Client: My target is an XRE family transcriptional regulator from Micrococcales, possibly just one domain: MATTVRHDQRPGLRAHEDSIRLPFSELVSQLRDILGVRVVAYIGGVKSARSVSTWAEGASKPSEADQQRLRDAFYAAALLRESYDATTVQSWFRGMNPALNDEAPAQVLREGDQMKAARDVITAAKSFAHIG

The starting nanobody is: QVQLVESGGGLVQAGGSLRLSCTASGYTGIFHAMAWYRQAPGKERELVAAISSGGATNYADSVKGRFTISRDNTKNTVSLQMDSLKPEDTAVYYCNAQKEEEDGFFLKHFWGQGTQVTVSS

Computed backbone of the complex, before any changes:
Amino acid sequence: MATTVRHDQRPGLRAHEDSIRLPFSELVSQLRDILGVRVVAYIGGVKSARSVSTWAEGASKPSEADQQRLRDAFYAAALLRESYDATTVQSWFRGMNPALNDEAPAQVLREGDQMKAARDVITAAKSFAHIG
Amino acid sequence: QVQLVESGGGLVQAGGSLRLSCTASGYTGIFHAMAWYRQAPGKERELVAAISSGGATNYADSVKGRFTISRDNTKNTVSLQMDSLKPEDTAVYYCNAQKEEEDGFFLKHFWGQGTQVTVSS
Repeated sequence: MATTVRHDQRPGLRAHEDSIRLPFSELVSQLRDILGVRVVAYIGGVKSARSVSTWAEGASKPSEADQQRLRDAFYAAALLRESYDATTVQSWFRGMNPALNDEAPAQVLREGDQMKAARDVITAAKSFAHIG
Repeated sequence: QVQLVESGGGLVQAGGSLRLSCTASGYTGIFHAMAWYRQAPGKERELVAAISSGGATNYADSVKGRFTISRDNTKNTVSLQMDSLKPEDTAVYYCNAQKEEEDGFFLKHFWGQGTQVTVSS
């Protein structure tokens, strides 16, 4: 049995690595634990908790574009979770944000140009978390 | 029209205490969350503490163990007890309240005008 030694990491580094490397189903499961099923469904472009459950179970996948939106959401959510409880992170995703032209982060990720939306939301999250 | 009014700021020596209070008017429901933010000269506004409608709290690392947030949902009041104050806590402190929109999903933020806290050495 091998035990992996965990290293101290720069703030946000683990969140970034996990956003890239986690299997999609596990990413969705962890994201749902932070943001709740409603926010995950919104970003993923579905109305039903069932769709989110089937993603988390590995029984289905959304489009590649929606998978990437959820990975970007995970990066932002996980780095915020280093400093804030899940309820605060969930409220941040749902709330109008002056740094995002008064749009909610979830709305920006759902509706925005994908690369710009990801960059803007992740930058706003780093500022909110005071990474450094 | 929702309005937030802060009180309790002032000048205090390092090691002292202050209690900030903020009362919301113009809304009879329960806010989704209430919070305190602060902004020091030349710095960006930062979250100090937040409290959900159910009482769950979150604090900035720099204030944990020294500050306590509480709320009274019947009066729509949020308070921040600040103990063991340091010069680094000098800032304008802003009250924030988050109201759930009609769709039950998006949140609207309301802000007070701010109250100055100055901690002298």

How does it sit?

Consultant: All structures and outcomes here are computational predictions, not measurements, and only experiments could confirm them. Numbering is sequential along each chain, not an antibody scheme.

The binder's CDR3 residues G104 to L107 lie against the target's R38, V39 and Y42 and its stretch from S91 to M96, while the binder's E100 forms a salt bridge with target R94. CDR1 reaches target S91, CDR2 meets Y84 and D85, and the framework touches Y84, S127, F128 and H130.

Client: The first round is S52M/N58R, in CDR2. S52 grazes target T87, and N58 rests on target Y84 and D85.

Consultant: It ranks far worse, with no reliable pose. Both side chains grow and may crowd this surface, but their effects can't be separated. The starting design remains the template.

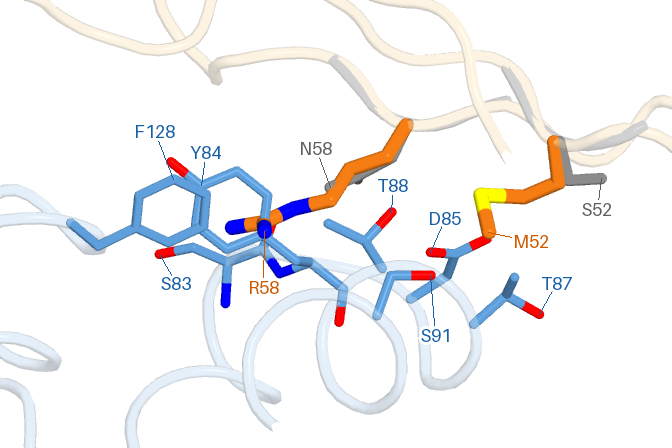
S52M/N58R overlaid on the earlier pose near target Y84, D85 and T87, with old side chains gray, new ones orange and target residues blue. Dashes in these pictures mark polar contacts in a single prediction; the text counts only contacts that most of the models share.

Client: What about H109K? That CDR3 histidine lies against target G95.

Consultant: Predicted affinity decreases, and the binder's placement becomes uncertain. A long, charged lysine may be a poor match for this loop. H109 stays.

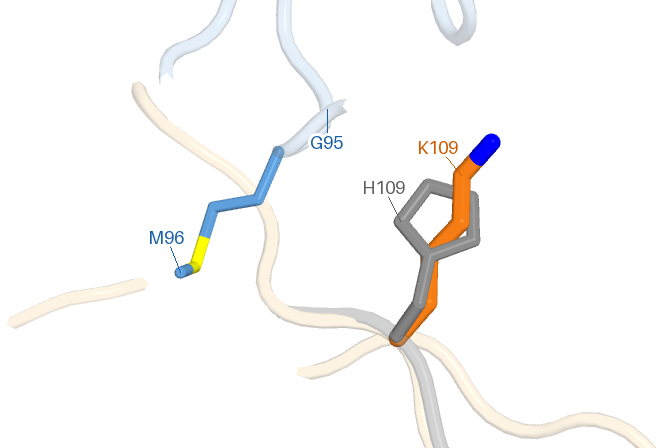
H109K beside target G95 and M96.

Client: Next is F105S/F106V. In CDR3, F105 contacts target R38, V39, Y42 and R94, while F106 contacts target Y42, A104 and Q107.

Consultant: The pair ranks far worse and yields no dependable pose, so it is dropped. Shrinking both residues probably removes too much nonpolar surface, though neither can be blamed alone.

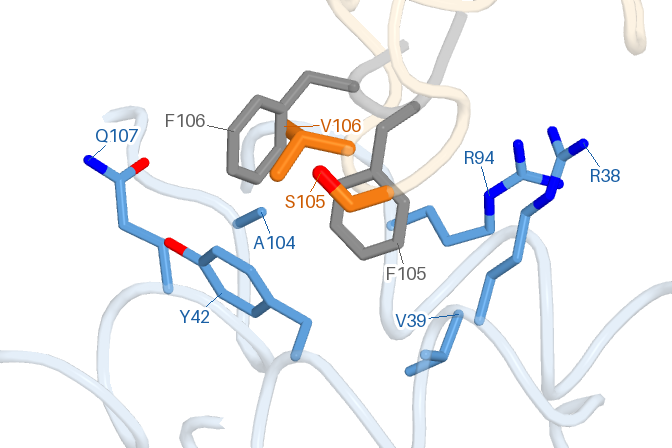
F105S/F106V with target R38, V39, Y42, R94, A104 and Q107.

Client: And H109T, again replacing the histidine against target G95?

Consultant: Predicted affinity increases, making this the template. Threonine only brushes target M96, so the contacts explain little. A short, neutral side chain may fit this loop more easily than histidine or lysine.

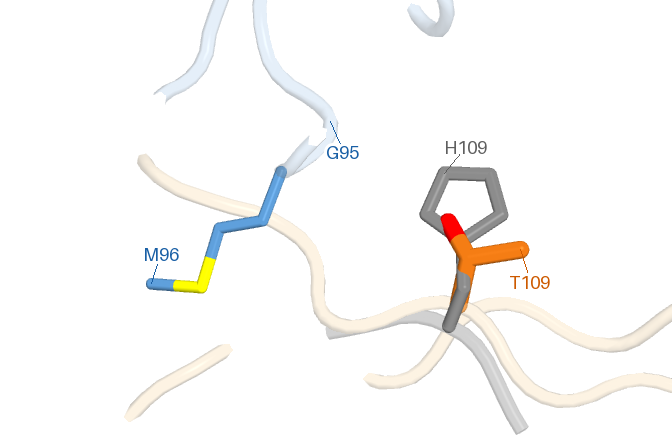
H109T near target G95 and M96.

Client: Then H32Y/N58F. H32, in CDR1, hydrogen-bonds to target S91. N58 currently touches target D85 and hydrogen-bonds to T88.

Consultant: This ranks better, and both substitutions carry forward. Y32 lies against target R94 and hydrogen-bonds to it, while F58 covers target S83, Y84 and D85. Broad aromatic rings plausibly offer more packing, but either could account for the gain.

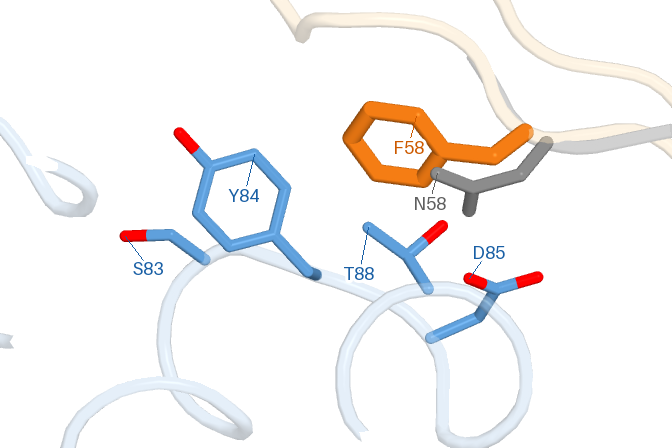
N58F with target S83, Y84, D85 and T88.

Client: How does A33L fare? That CDR1 alanine has no persistent target contact.

Consultant: It ranks worse and is set aside. Leucine finds no lasting contact either, but the binder shifts. Its Y32 leaves target R94 and its L47 leaves target Y84, while its R45 gains a salt bridge to target D102. The added bulk may disturb the binder's seating indirectly.

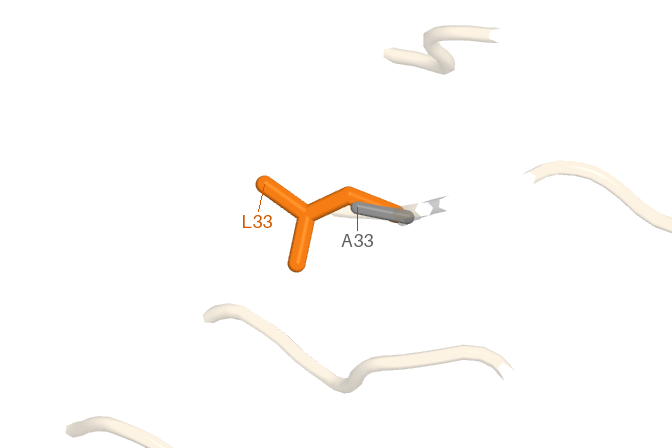
A33L with the old binder overlaid on the new pose, and no target residue near enough to draw.

Client: Now F105E. The ring sits among target R38, V39, Y42, R94 and A106, with its backbone hydrogen-bonded to R94.

Consultant: Predicted affinity decreases sharply, and no convincing pose emerges. Despite the nearby arginines, this site seems to need nonpolar packing that a carboxylate can't supply. F105 stays.

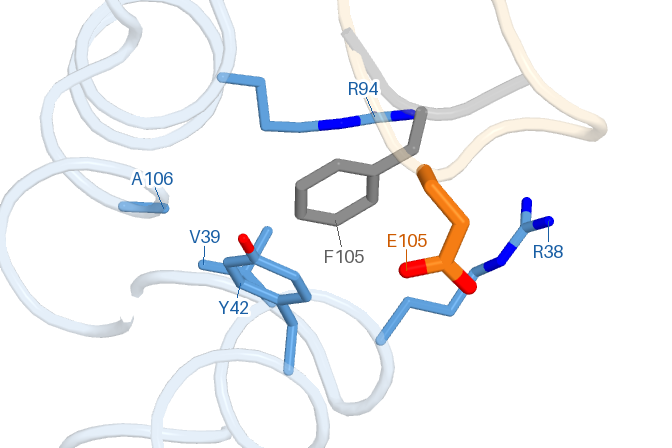
F105E among target R38, V39, Y42, R94 and A106.

Client: What happens with G104V? The backbone of this CDR3 glycine hydrogen-bonds to target R38 and R94.

Consultant: The variant ranks worse, so glycine remains. Valine merely skims those arginines, the hydrogen bonds disappear, and the pose moves, again costing the binder its Y32 and L47 contacts. Glycine probably permits a backbone shape that branched valine resists.

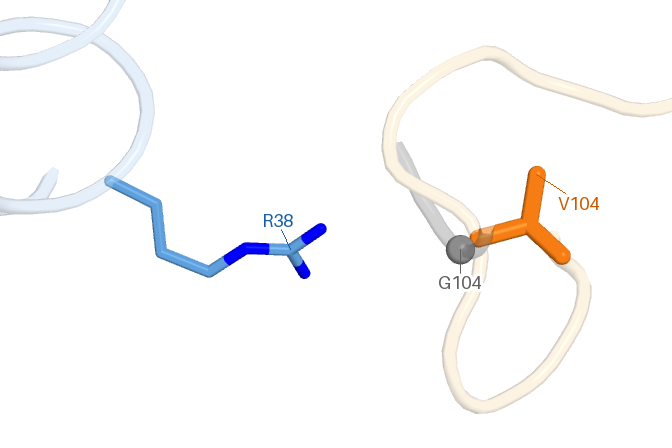
G104V beside target R38.

Client: And A33L/T109H? A33 has no stable contact, and T109 lightly touches target M96.

Consultant: Predicted affinity decreases, leaving the template unchanged. H109 leans on target M96 and L33 still has no steady partner. The pose shifts, with the same Y32 and L47 losses as for A33L alone, which suggests the leucine contributes.

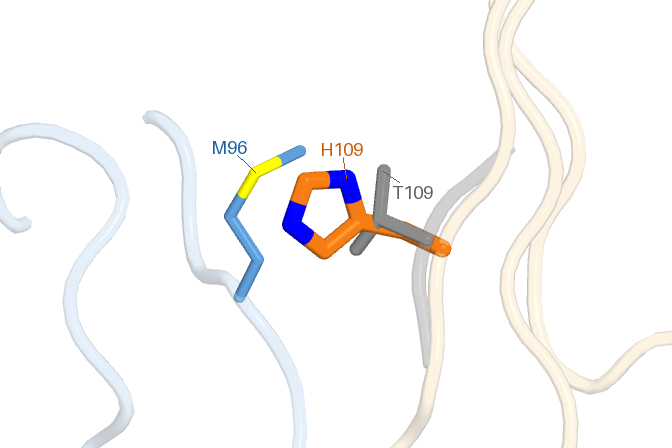
T109H near target M96, with the old binder overlaid on the new pose.

Client: Next, S52E/F105L. S52 now has no regular contact, and F105 occupies its site between target R38, V39, Y42, R94 and A106.

Consultant: The ranking is essentially unchanged, and the template stands. E52 grazes target T87. L105 keeps the packing on target R38, V39 and Y42 and the backbone bond to R94, but no longer packs against R94 or A106. Leucine may be an adequate nonpolar substitute, though E52 or new framework contacts could mask a cost.

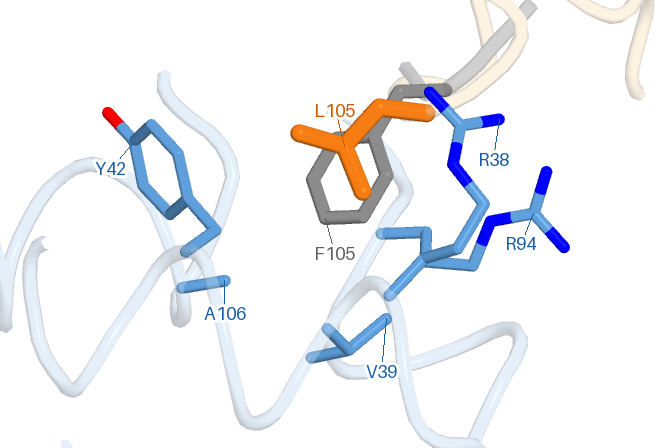
F105L with target R38, V39, Y42, R94 and A106.

Client: What about L107Q? This CDR3 leucine rests on target S91 and R94, and its backbone pairs with those of R94 and M96.

Consultant: It ranks far worse, without a trustworthy pose, so leucine stays. Glutamine could make the same backbone bonds in principle, so the nonpolar side chain probably helps hold that pairing in place.

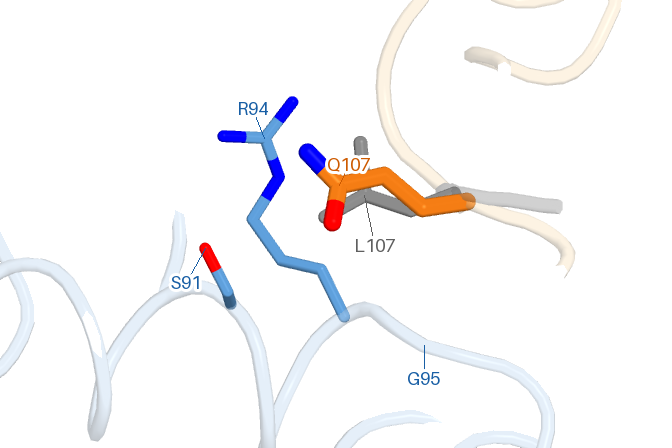
L107Q near target S91, R94 and G95.

Client: Then A50H, in CDR2, where the alanine makes no sustained contact.

Consultant: Here predicted affinity increases, giving a new template. H50 settles against target T87 and T88 and hydrogen-bonds to S91, and the binder's Q98 gains a bond to the S91 backbone. Histidine appears to fill unused space with a ring suited to this hydroxyl-rich helix.

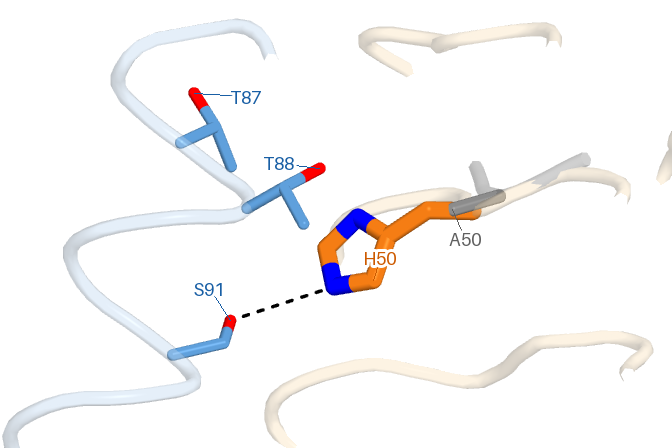
A50H with target T87, T88 and S91.

Client: How about Q98R, replacing that CDR3 glutamine bonded to the target's S91 backbone?

Consultant: It ranks worse and isn't kept. Arginine retains that bond, adds another to S91 and touches target G95. However, the binder's H50 loses its bond to S91, and Y32 loses target R94. The longer side chain seems to gain contacts at its neighbours' expense.

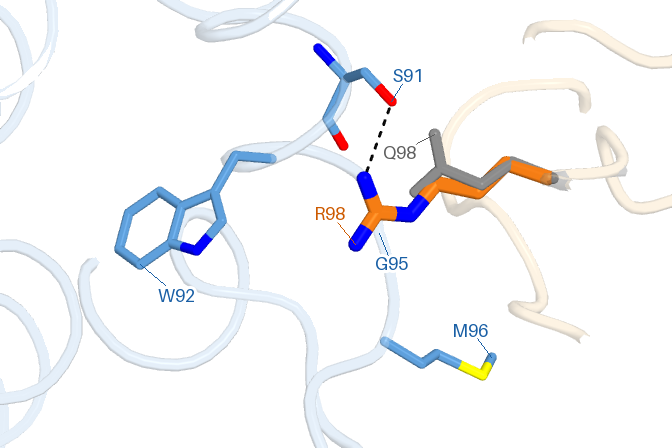
Q98R near target S91, W92, G95 and M96.

Client: And H50A/F105L? H50 engages target T87, T88 and S91, and F105 still contacts target R38, V39, Y42, R94 and A106.

Consultant: Predicted affinity decreases, so both stay as they were. A50 has no steady contact, Q98 loses its bond to target S91, and L105 packs less widely, as before. Since A50H helps on its own, reversing it is the likelier cause, although leucine may contribute.

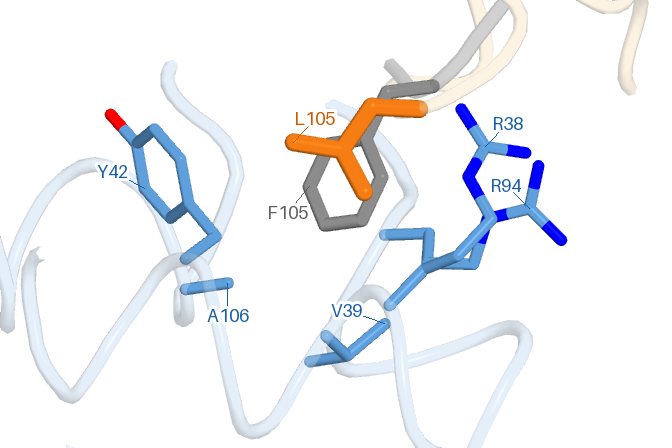
F105L amid target R38, V39, Y42, R94 and A106.

Client: Now F106I, where the ring touches target Y42, A104 and Q107.

Consultant: It ranks about level, and the template keeps F106. Isoleucine holds target A104 and Q107 but loses Y42. Elsewhere, the binder's E100 gains a salt bridge to target R38, while Y32 and G104 lose hydrogen bonds to target R94. These changes may offset each other, and an aromatic ring seems optional here.

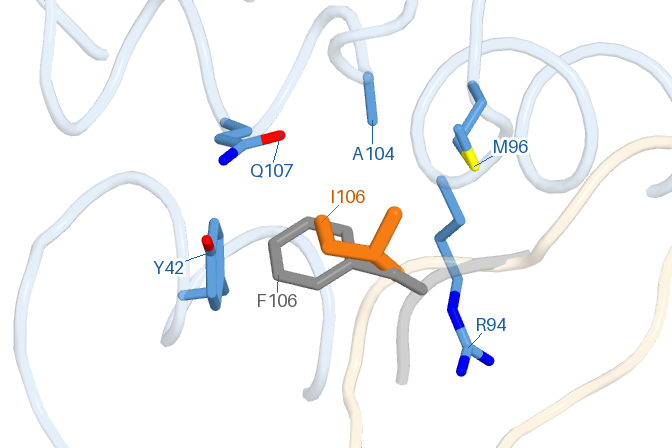
F106I with target Y42, R94, M96, A104 and Q107.

Client: What about F106P/L107H? F106 has those same contacts, and L107 lies on target S91, R94 and G95, its backbone paired with R94 and M96.

Consultant: This ranks far worse, with no credible pose. Proline could distort the backbone, and histidine puts a polar ring in leucine's place. Either might be responsible, and neither is kept.

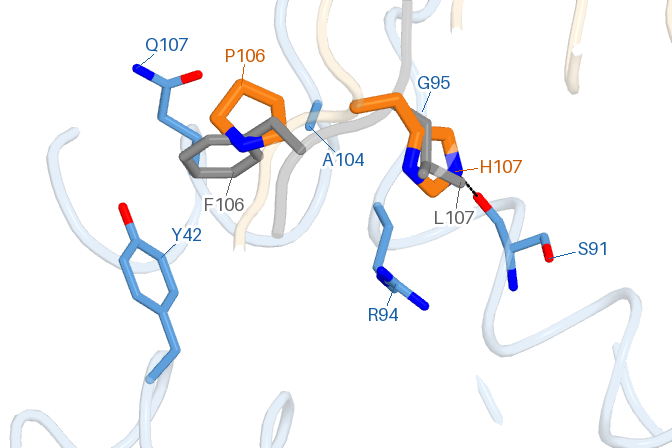
F106P/L107H with target Y42, S91, R94, G95, A104 and Q107.

Client: Which design comes out best?

Consultant: The one carrying H32Y/A50H/N58F/H109T, which ranks far better than the start and has a confidently predicted interface: QVQLVESGGGLVQAGGSLRLSCTASGYTGIFYAMAWYRQAPGKERELVAHISSGGATFYADSVKGRFTISRDNTKNTVSLQMDSLKPEDTAVYYCNAQKEEEDGFFLKTFWGQGTQVTVSS

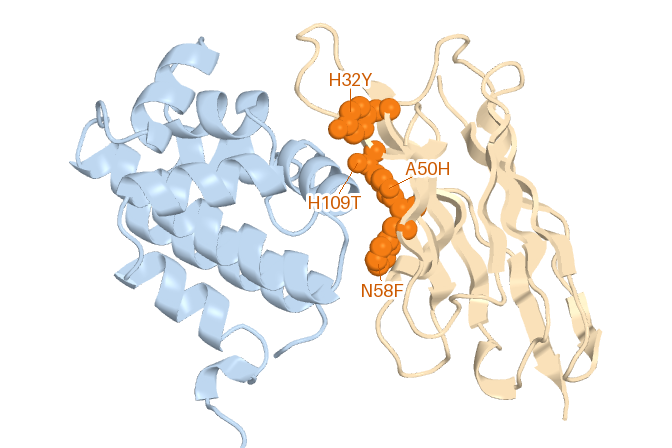
The final complex, with the target pale blue, the binder pale orange and side chains that differ from the start as orange spheres.

Client: So what does this target want from a binder?

Consultant: The predictions favor a CDR3 with glycine at 104, bonding to target R38 and R94, followed by sizeable nonpolar residues. Phenylalanine at 105 and 106 covers the area around target Y42, with leucine and isoleucine, respectively, apparently tolerated. Leucine at 107 supports backbone pairing with target R94 and M96. A small threonine suits 109, and in the final model it hydrogen-bonds to the target's M96 backbone.

Around that core, they favor histidine at binder position 50 and glutamine at 98, both engaging target S91, plus the combination of tyrosine at 32 against target R94 and phenylalanine at 58 against target Y84.

They argue against bulk at binder positions 33 and 104, glutamate at 105, polar residues at 107, shrinking 105 and 106 together, and long positive side chains at 98 or 109. An added contact seems to help only when the surrounding ones survive.